# Mutating a nanobody against a DUF1416 protein

The target is a DUF1416 domain-containing protein from Streptosporangiales.

Target sequence: MSQGCGAPAQTVTLPVGVDLSSQAIIQGVVTGTGGTAYARLLDRTGEFAGEVVVSDEGVFRFFAAPGRWTVRIIAAGGVTRDVEVEAKLGEVTQVSIDL

Starting nanobody (both chains numbered sequentially): QVQLQESGGGLVQPGGSLRLSCAASGSTSSIWLTGWYRQAPGKQREQVATIFNDGITAYADSVKGRFTISRDNAKNTVYLQMNSLKPEDTAVYYCNAHSVVGNRLIPLSWGQGTQVTVSS

Computed backbone of the complex, before any changes:
């Protein structure tokens, strides 16, 4: 997908003090949002770890420590969807979410 | 296969600006992401900013709002615009590229590094 009109560009937080060899990537594609949507990352205790705006192409991406996470999609009209994912070192975990 | 060359480092006063360049050559179509990293003396190397081939960007909290990563596809060059520089930004800055095969991140190359010094 080419660069879209999805300003602002999606910004994710990079972990402090570590390079990519000790990190995992969680990415996903969200469809059916009906407007601006957010992806929120929650740790295994349900605590907030980060949030990004889902791109115009429906993409979100997080750098995360390996382990169990919850991705919460928050869309217009109060719609939410939670998906559990397992992040693994040196890998991209792909998630597809259709609202 | 992929060669990366950094440039644009230098000495700058606090509050100043620099733009770093990471020029890629070779098998550049294999690049999925390009990242900027930095290492200060006696510290571990840390990620600063990353840009993916689809244009999504990521930043360390310490540089958000001050640094901007961007890409010029025609020049196969990734830039790091550094504004409002602080003494703690002093480091050697490296660029690095990765591909992805299936779901695995594959490191491709590191550049040689460029020194940024922020001092009054």
């Amino acid at each position: 997908m080419s660069q879209g009109c999805g300003a602002p560009a999606q910004t994710v937080t990079l972990p402090v003090g570590v390079d990519l060899s000790s990190q995992a990537i969680i990415q996903g594609v969200v469809t059916g949002t009906g407007g601006t949507a957010y992806a929120r990352l929650l740790d295994r205790t349900g605590e907030f770890a980060g949030e990004v705006v889902v791109s115009d192409e429906g993409v979100f991406r997080f750098f995360a420590a390996p382990g169990r996470w919850t991705v919460r999609i928050i869309a217009a009209g109060g719609v939410t969807r939670d998906v559990e994912v397992e992040a693994k070192l040196g890998e991209v975990t792909q998630v597809s979410i259709d609202l | 296969q992929v060669q990366l060359q950094e440039s644009g480092g230098g000495l700058v006063q606090p509050g100043g600006s620099l733009r770093l360049s990471c020029a890629a050559s070779g098998s550049t179509s294999s690049i999925w992401l390009t990242g900027w990293y930095r290492q200060a003396p006696g510290k571990q190397r840390e990620q600063v900013a990353t840009i993916f081939n689809d244009g999504i960007t990521a930043y360390a909290d310490s540089v958000k709002g001050r640094f901007t990563i961007s890409r010029d596809n025609a020049k196969n060059t990734v830039y790091l615009q550094m504004n409002s520089l602080k003494p703690e930004d002093t480091a050697v800055y490296y660029c690095n590229a990765h591909s992805v095969v299936g779901n695995r991140l594959i490191p491709l190359s590191w550049g040689q590094g460029t020194q940024v010094t922020v001092s009054s």

All structures, and all gains, losses and ties described here, are computed rather than measured.

## Trial 1

Problem: Is T50M+D54Q predicted to weaken binding relative to the reference (the best design so far, here the starting nanobody)?

Solution: Yes, greatly, so the reference stays. In its CDR2, Thr50 rests against target Phe63, and Asp54 forms a salt bridge with target Arg61. The variant has no reliable modelled pose. Methionine's bulk or glutamine's lack of charge could be responsible.

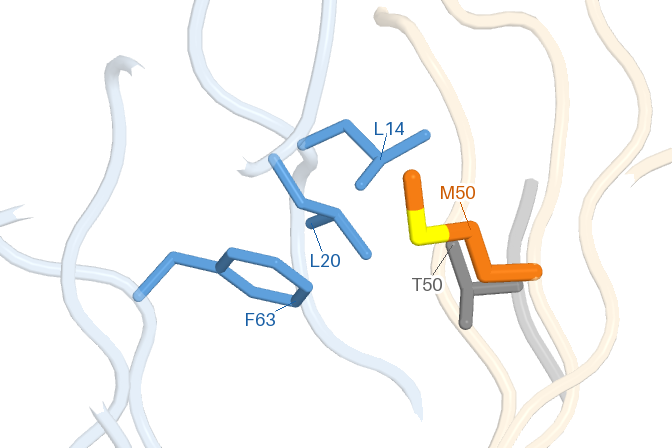
T50M near target Leu14, Leu20 and Phe63, with the old side chain gray, the new one orange and target residues blue. Only one of the repeated predictions is pictured each time, with dashes for its possible hydrogen bonds; the text counts only contacts that most of the models share.

## Trial 2

Problem: True or false: D54E+V100L is predicted to bind less tightly than the reference.

Solution: True; both mutations are dropped. Glu54 keeps the bridge to target Arg61, and CDR3's Leu100 packs against target Val92, which valine only grazes. However, binder Thr57 loses a backbone hydrogen bond to target Val12. Perhaps the longer side chains shift the fit.

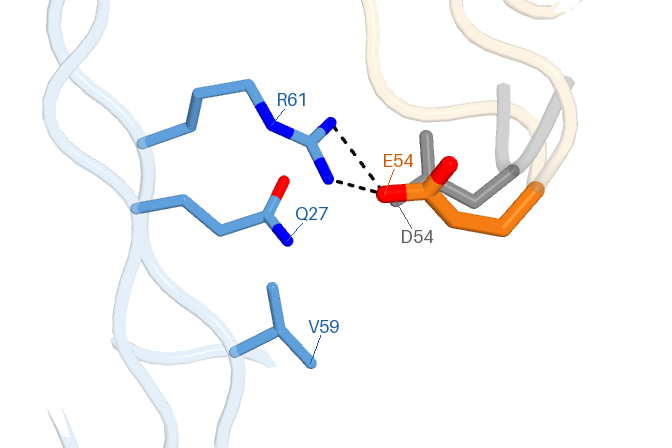
D54E with target Gln27, Val59 and Arg61.

## Trial 3

Problem: Predict which way L33D+V100Y shifts affinity.

Solution: Sharply downward in the model, so the reference stands. CDR1's Leu33 originally touches target Leu20, and the variant cannot be placed with confidence. A charge beside that leucine may be costly, or tyrosine may crowd target Val92.

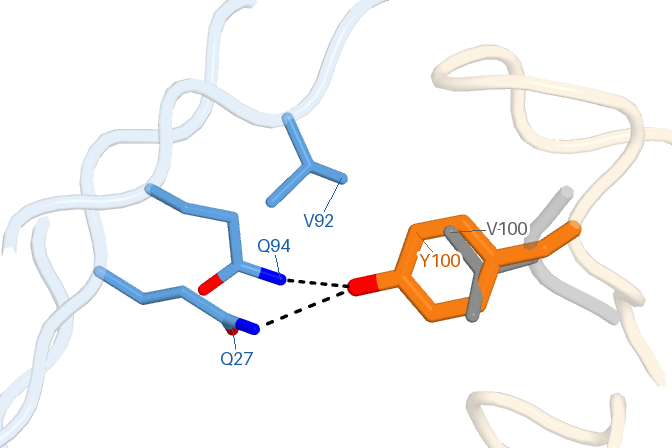
V100Y with target Gln27, Val92 and Gln94.

## Trial 4

Problem: Is F52Y+Y59W expected to weaken the interaction?

Solution: Yes, severely; neither mutation is kept. In CDR2, Phe52 lies against target Ile25, Arg61 and Phe63, while Tyr59 touches target Thr11 and pairs its backbone with Val12 and Leu14. No dependable pose emerges, possibly because a hydroxyl or a larger ring fits poorly.

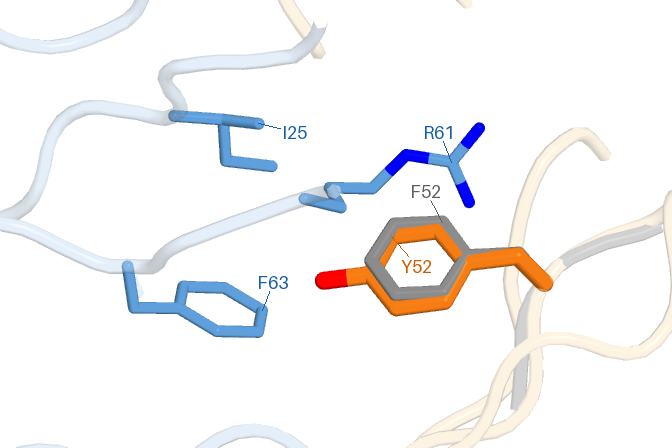
F52Y, overlaid on the reference pose, with target Ile25, Arg61 and Phe63.

## Trial 5

Problem: True or false: F52L+A58G binds less tightly in the model.

Solution: True, and the reference is unchanged. Of phenylalanine's three target partners, Leu52 keeps only Phe63. CDR2's Ala58 nestles among target Val12, Leu14 and Phe63, which glycine hardly reaches. Both mutations remove hydrophobic surface, a plausible cause.

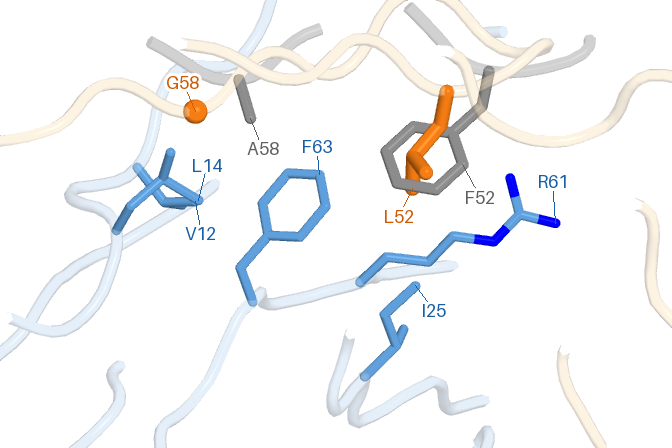
F52L+A58G with target Val12, Leu14, Ile25, Arg61 and Phe63.

## Trial 6

Problem: Predict how affinity responds to D54Y+I56M.

Solution: Computed affinity drops steeply, and the pair is discarded. Tyrosine cannot replace the salt bridge from binder Asp54 to target Arg61, and flexible methionine displaces CDR2's Ile56, which contacts target Gln10 and Val59. The pose is uncertain, but the lost charge is a suspect, as in Trial 1.

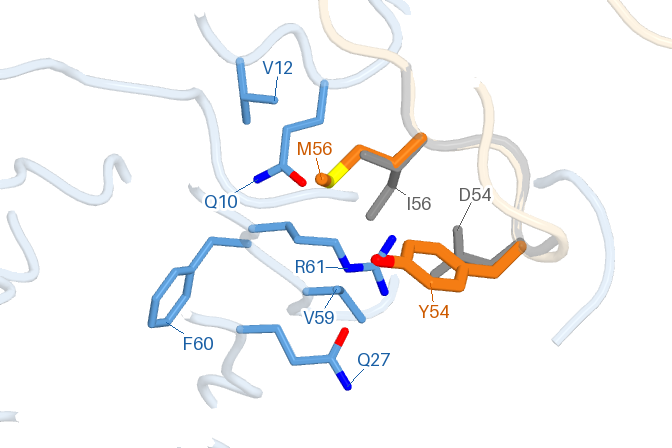
D54Y+I56M, overlaid on the reference pose, with target Gln10, Val59 and Arg61.

## Trial 7

Problem: Does I56L+N103D weaken the modelled interaction?

Solution: No, it is essentially unaffected, and the reference stays. Leu56 keeps isoleucine's contacts and adds target Arg61. In CDR3, Asp103 loses asparagine's hydrogen bond to target Glu91 but retains backbone pairing with Val92. Binder Thr57 loses its bond to target Val12. Gains and losses may cancel.

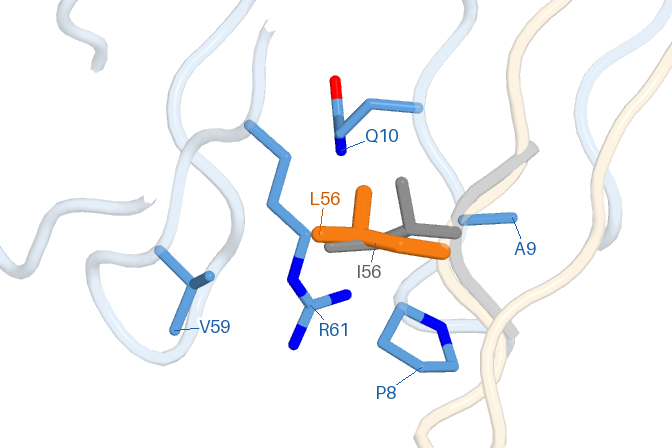
I56L with target Gln10, Val59 and Arg61.

## Trial 8

Problem: True or false: I56L+Y59N is expected to bind less tightly.

Solution: False; predicted binding is roughly equal, so neither mutation is adopted. Leu56 trades target Gln10 for Arg61. Asn59 preserves tyrosine's contact with target Thr11 and its backbone bonds to Val12 and Leu14, suggesting that the main chain matters more here than the ring.

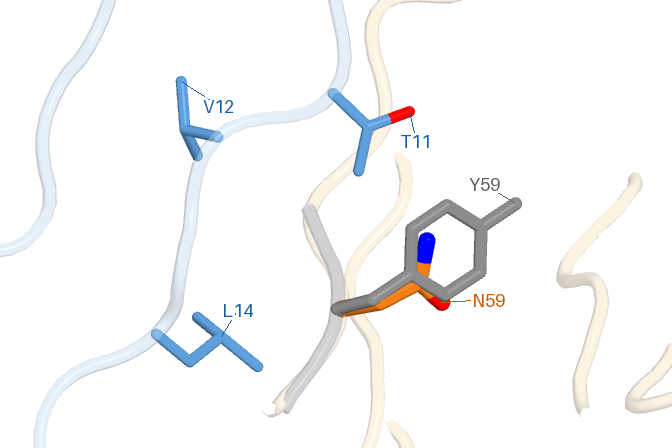
Y59N with target Thr11, Val12 and Leu14.

## Trial 9

Problem: Predict the direction in which N103L+R104N moves affinity.

Solution: Far downward, by computation; the reference holds. Binder Asn103 bonds to target Glu91 and Val92, while Arg104 only brushes Gly90 and Glu91. The variant lacks a trustworthy pose. Removing a polar group and a positive charge beside a glutamate may hurt, as may reshaping CDR3.

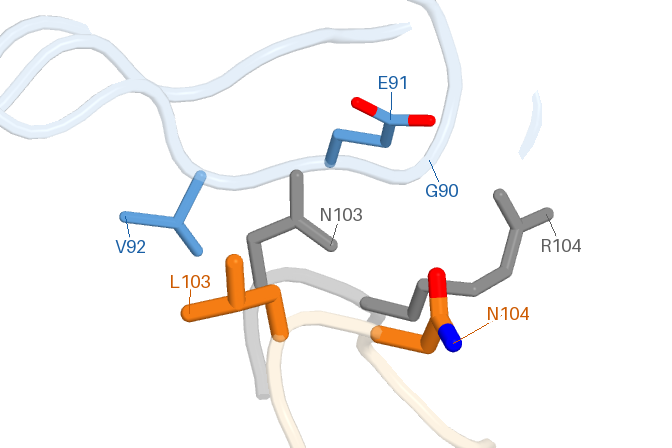
N103L+R104N, overlaid on the reference pose, with target Gly90, Glu91 and Val92.

## Trial 10

Problem: Is A58V+L105H predicted to weaken the interaction?

Solution: Yes, drastically, and both mutations are set aside. CDR3's Leu105 sits against target Ile25, Gly90 and Val92, with a backbone bond to Gly90. No convincing pose results. Polar histidine may suit that greasy patch poorly, and valine may overfill the space around binder Ala58.

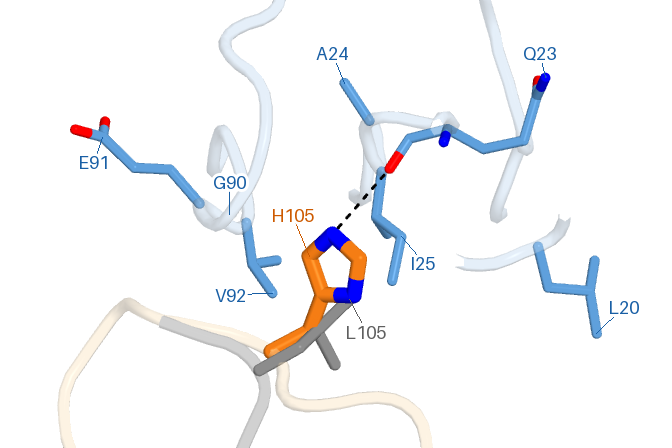
L105H with target Leu20, Ile25, Gly90 and Val92.

## Trial 11

Problem: True or false: F52Q+R104N has weaker computed binding than the reference.

Solution: True, much weaker, so it is dropped. Polar glutamine replaces the ring lying against target Ile25, Arg61 and Phe63, and the pose becomes unreliable. Lost packing is plausible, but R104N also appears in Trial 9 and could contribute to both declines.

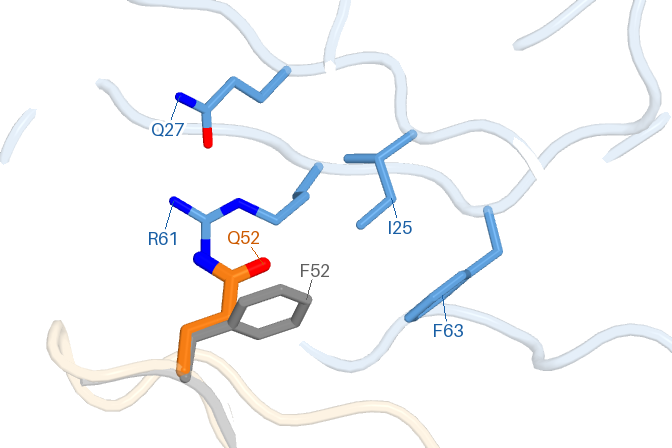
F52Q, overlaid on the reference pose, with target Ile25, Arg61 and Phe63.

## Trial 12

Problem: Predict the effect of W32V+I56Y on affinity.

Solution: Modelled affinity falls, leaving the reference in place. CDR1's Trp32 covers target Ile25, Arg61 and Val92, whereas valine makes no lasting contact. Tyr56 adds packing with target Val12, Phe60 and Arg61, plus a hydrogen bond to Arg61's backbone. Those gains apparently cannot offset the losses.

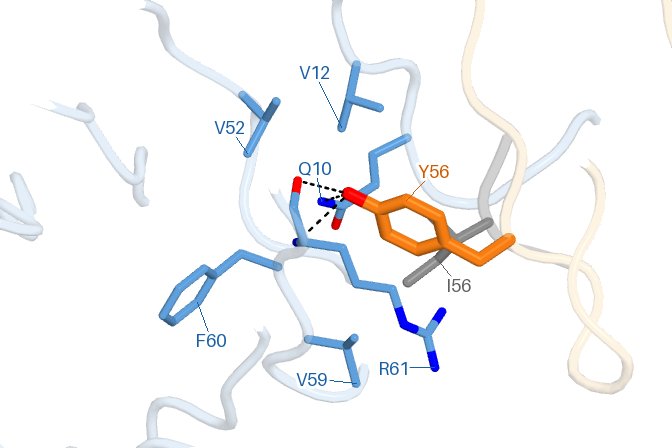
I56Y with target Gln10, Val12, Val59, Phe60 and Arg61.

## Trial 13

Problem: Does D54K+I56T weaken predicted binding?

Solution: Yes, by a wide margin; neither mutation is retained. The model finds no credible pose. Lysine probably repels target Arg61, which aspartate attracts, and threonine offers target Val59 less hydrophobic surface than isoleucine does.

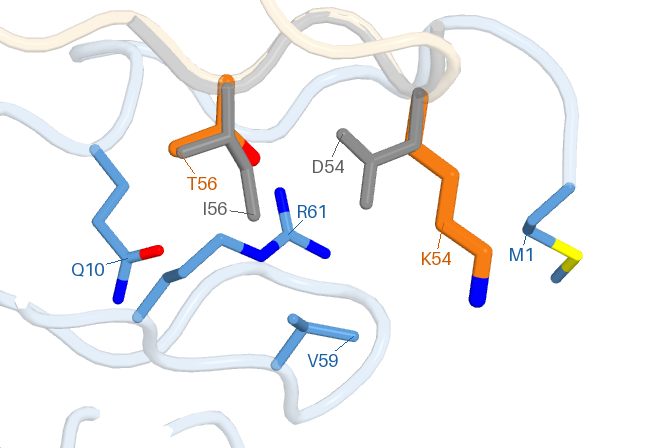
D54K+I56T, overlaid on the reference pose, with target Gln10, Val59 and Arg61.

## Trial 14

Problem: True or false: D54E+A58V is predicted to bind less tightly.

Solution: True, so the reference remains. Glu54 again bridges to target Arg61, but Val58 touches only target Phe63, losing Val12 and Leu14. Binder Thr57 and Tyr59 both lose backbone bonds to target Val12. Valine may push the paired strands apart, though glutamate could share the blame.

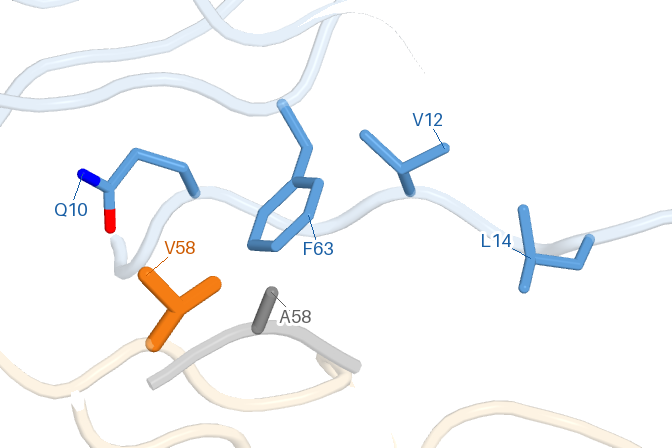
A58V with target Val12, Leu14 and Phe63.

## Trial 15

Problem: Predict which way F52V+H98K moves affinity.

Solution: Downward in the model, and the pair is left behind. Val52 keeps target Arg61 but loses Ile25 and Phe63. In CDR3, Lys98 exchanges histidine's packing against target Leu20 for a hydrogen bond to Gln23. That exposed bond may not repay the lost packing.

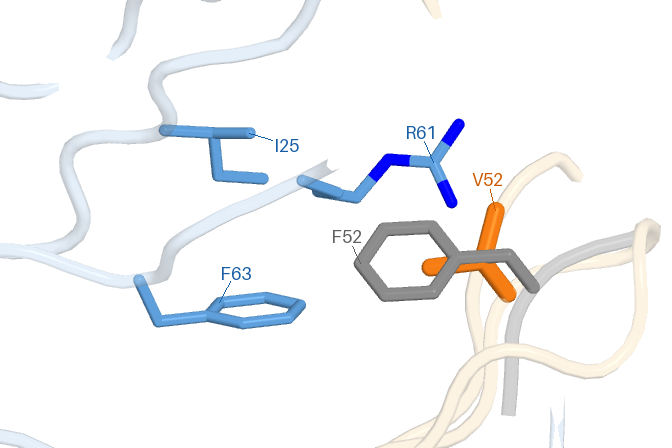
F52V with target Ile25, Arg61 and Phe63.

## Trial 16

Problem: Is W32Y+L33S expected to weaken the interaction?

Solution: No, the predicted interaction tightens, and this variant becomes the reference. Tyr32 gives up tryptophan's contact with target Ile25 but keeps Val92 and hydrogen-bonds to Gln27 and Arg61. Ser33 scarcely reaches target Leu20, while framework residues Tyr37 and Gln47 gain bonds to the target backbone at Leu20 and Pro15, respectively. Tyrosine may better suit its polar neighbors, and serine may let the framework approach; their contributions cannot be separated.

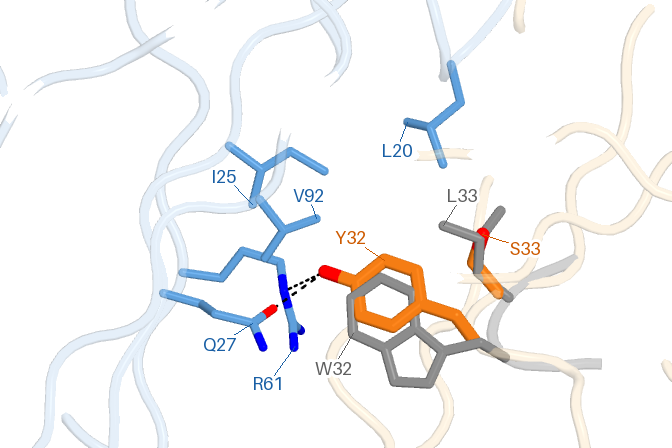
W32Y+L33S with target Leu20, Ile25, Gln27, Arg61 and Val92.

## Trial 17

Problem: True or false: adding G55P+T57L to the new reference loosens predicted binding.

Solution: False; the model has it binding more tightly, and both mutations are kept. In CDR2, Gly55 has no stable target contact, whereas proline rests against target Glu57. Binder Leu57 pairs its backbone with target Gln10 and Val12, where the reference's threonine pairs only with Val12. Proline may also stiffen the turn, but neither mutation is tested alone.

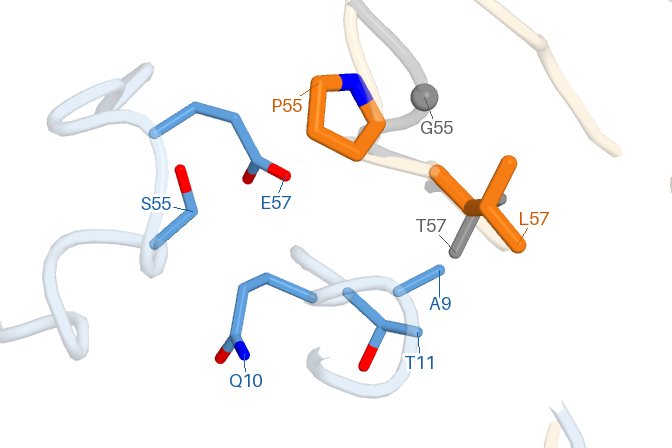
G55P+T57L with target Gln10, Thr11 and Glu57.

## What this target wants from a binder

The best design carries W32Y+L33S+G55P+T57L. It has a confidently modelled interface and is predicted to bind far more tightly than the start.

Final sequence: QVQLQESGGGLVQPGGSLRLSCAASGSTSSIYSTGWYRQAPGKQREQVATIFNDPILAYADSVKGRFTISRDNAKNTVYLQMNSLKPEDTAVYYCNAHSVVGNRLIPLSWGQGTQVTVSS

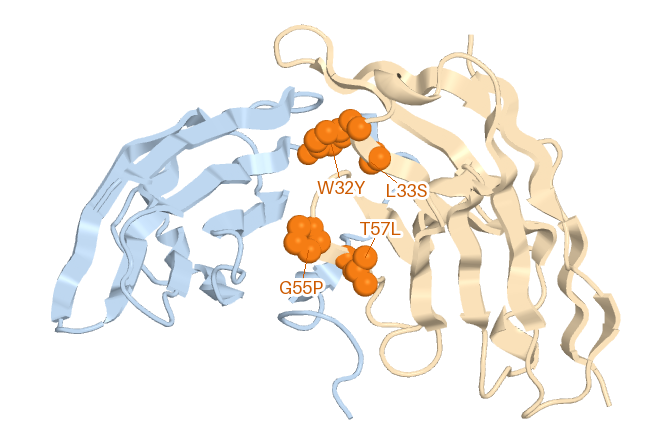
The whole final complex, with the target pale blue, the binder pale orange and changed side chains as orange spheres.

The predictions favor backbone pairing of binder residues 57 and 59 with the target strand from Gln10 to Leu14, and of 103 and 105 with target Val92 and Gly90. Framework residues Tyr37 and Gln47 also hold the target's Pro15 to Leu20 stretch.

Among binder side chains, they favor aspartate at 54 facing target Arg61, phenylalanine at 52, a hydrophobic residue at 56, a compact alanine at 58 and leucine at 105. Tyrosine at 32 with serine at 33, and proline at 55 with leucine at 57, are favored as pairs.

They disfavor removing or reversing the charge at 54, replacing the ring at 52, shrinking 32 to valine, resizing 58, and putting aspartate at 33, asparagine at 104 or histidine at 105. Every trial changes two residues, so each single-position preference remains an inference.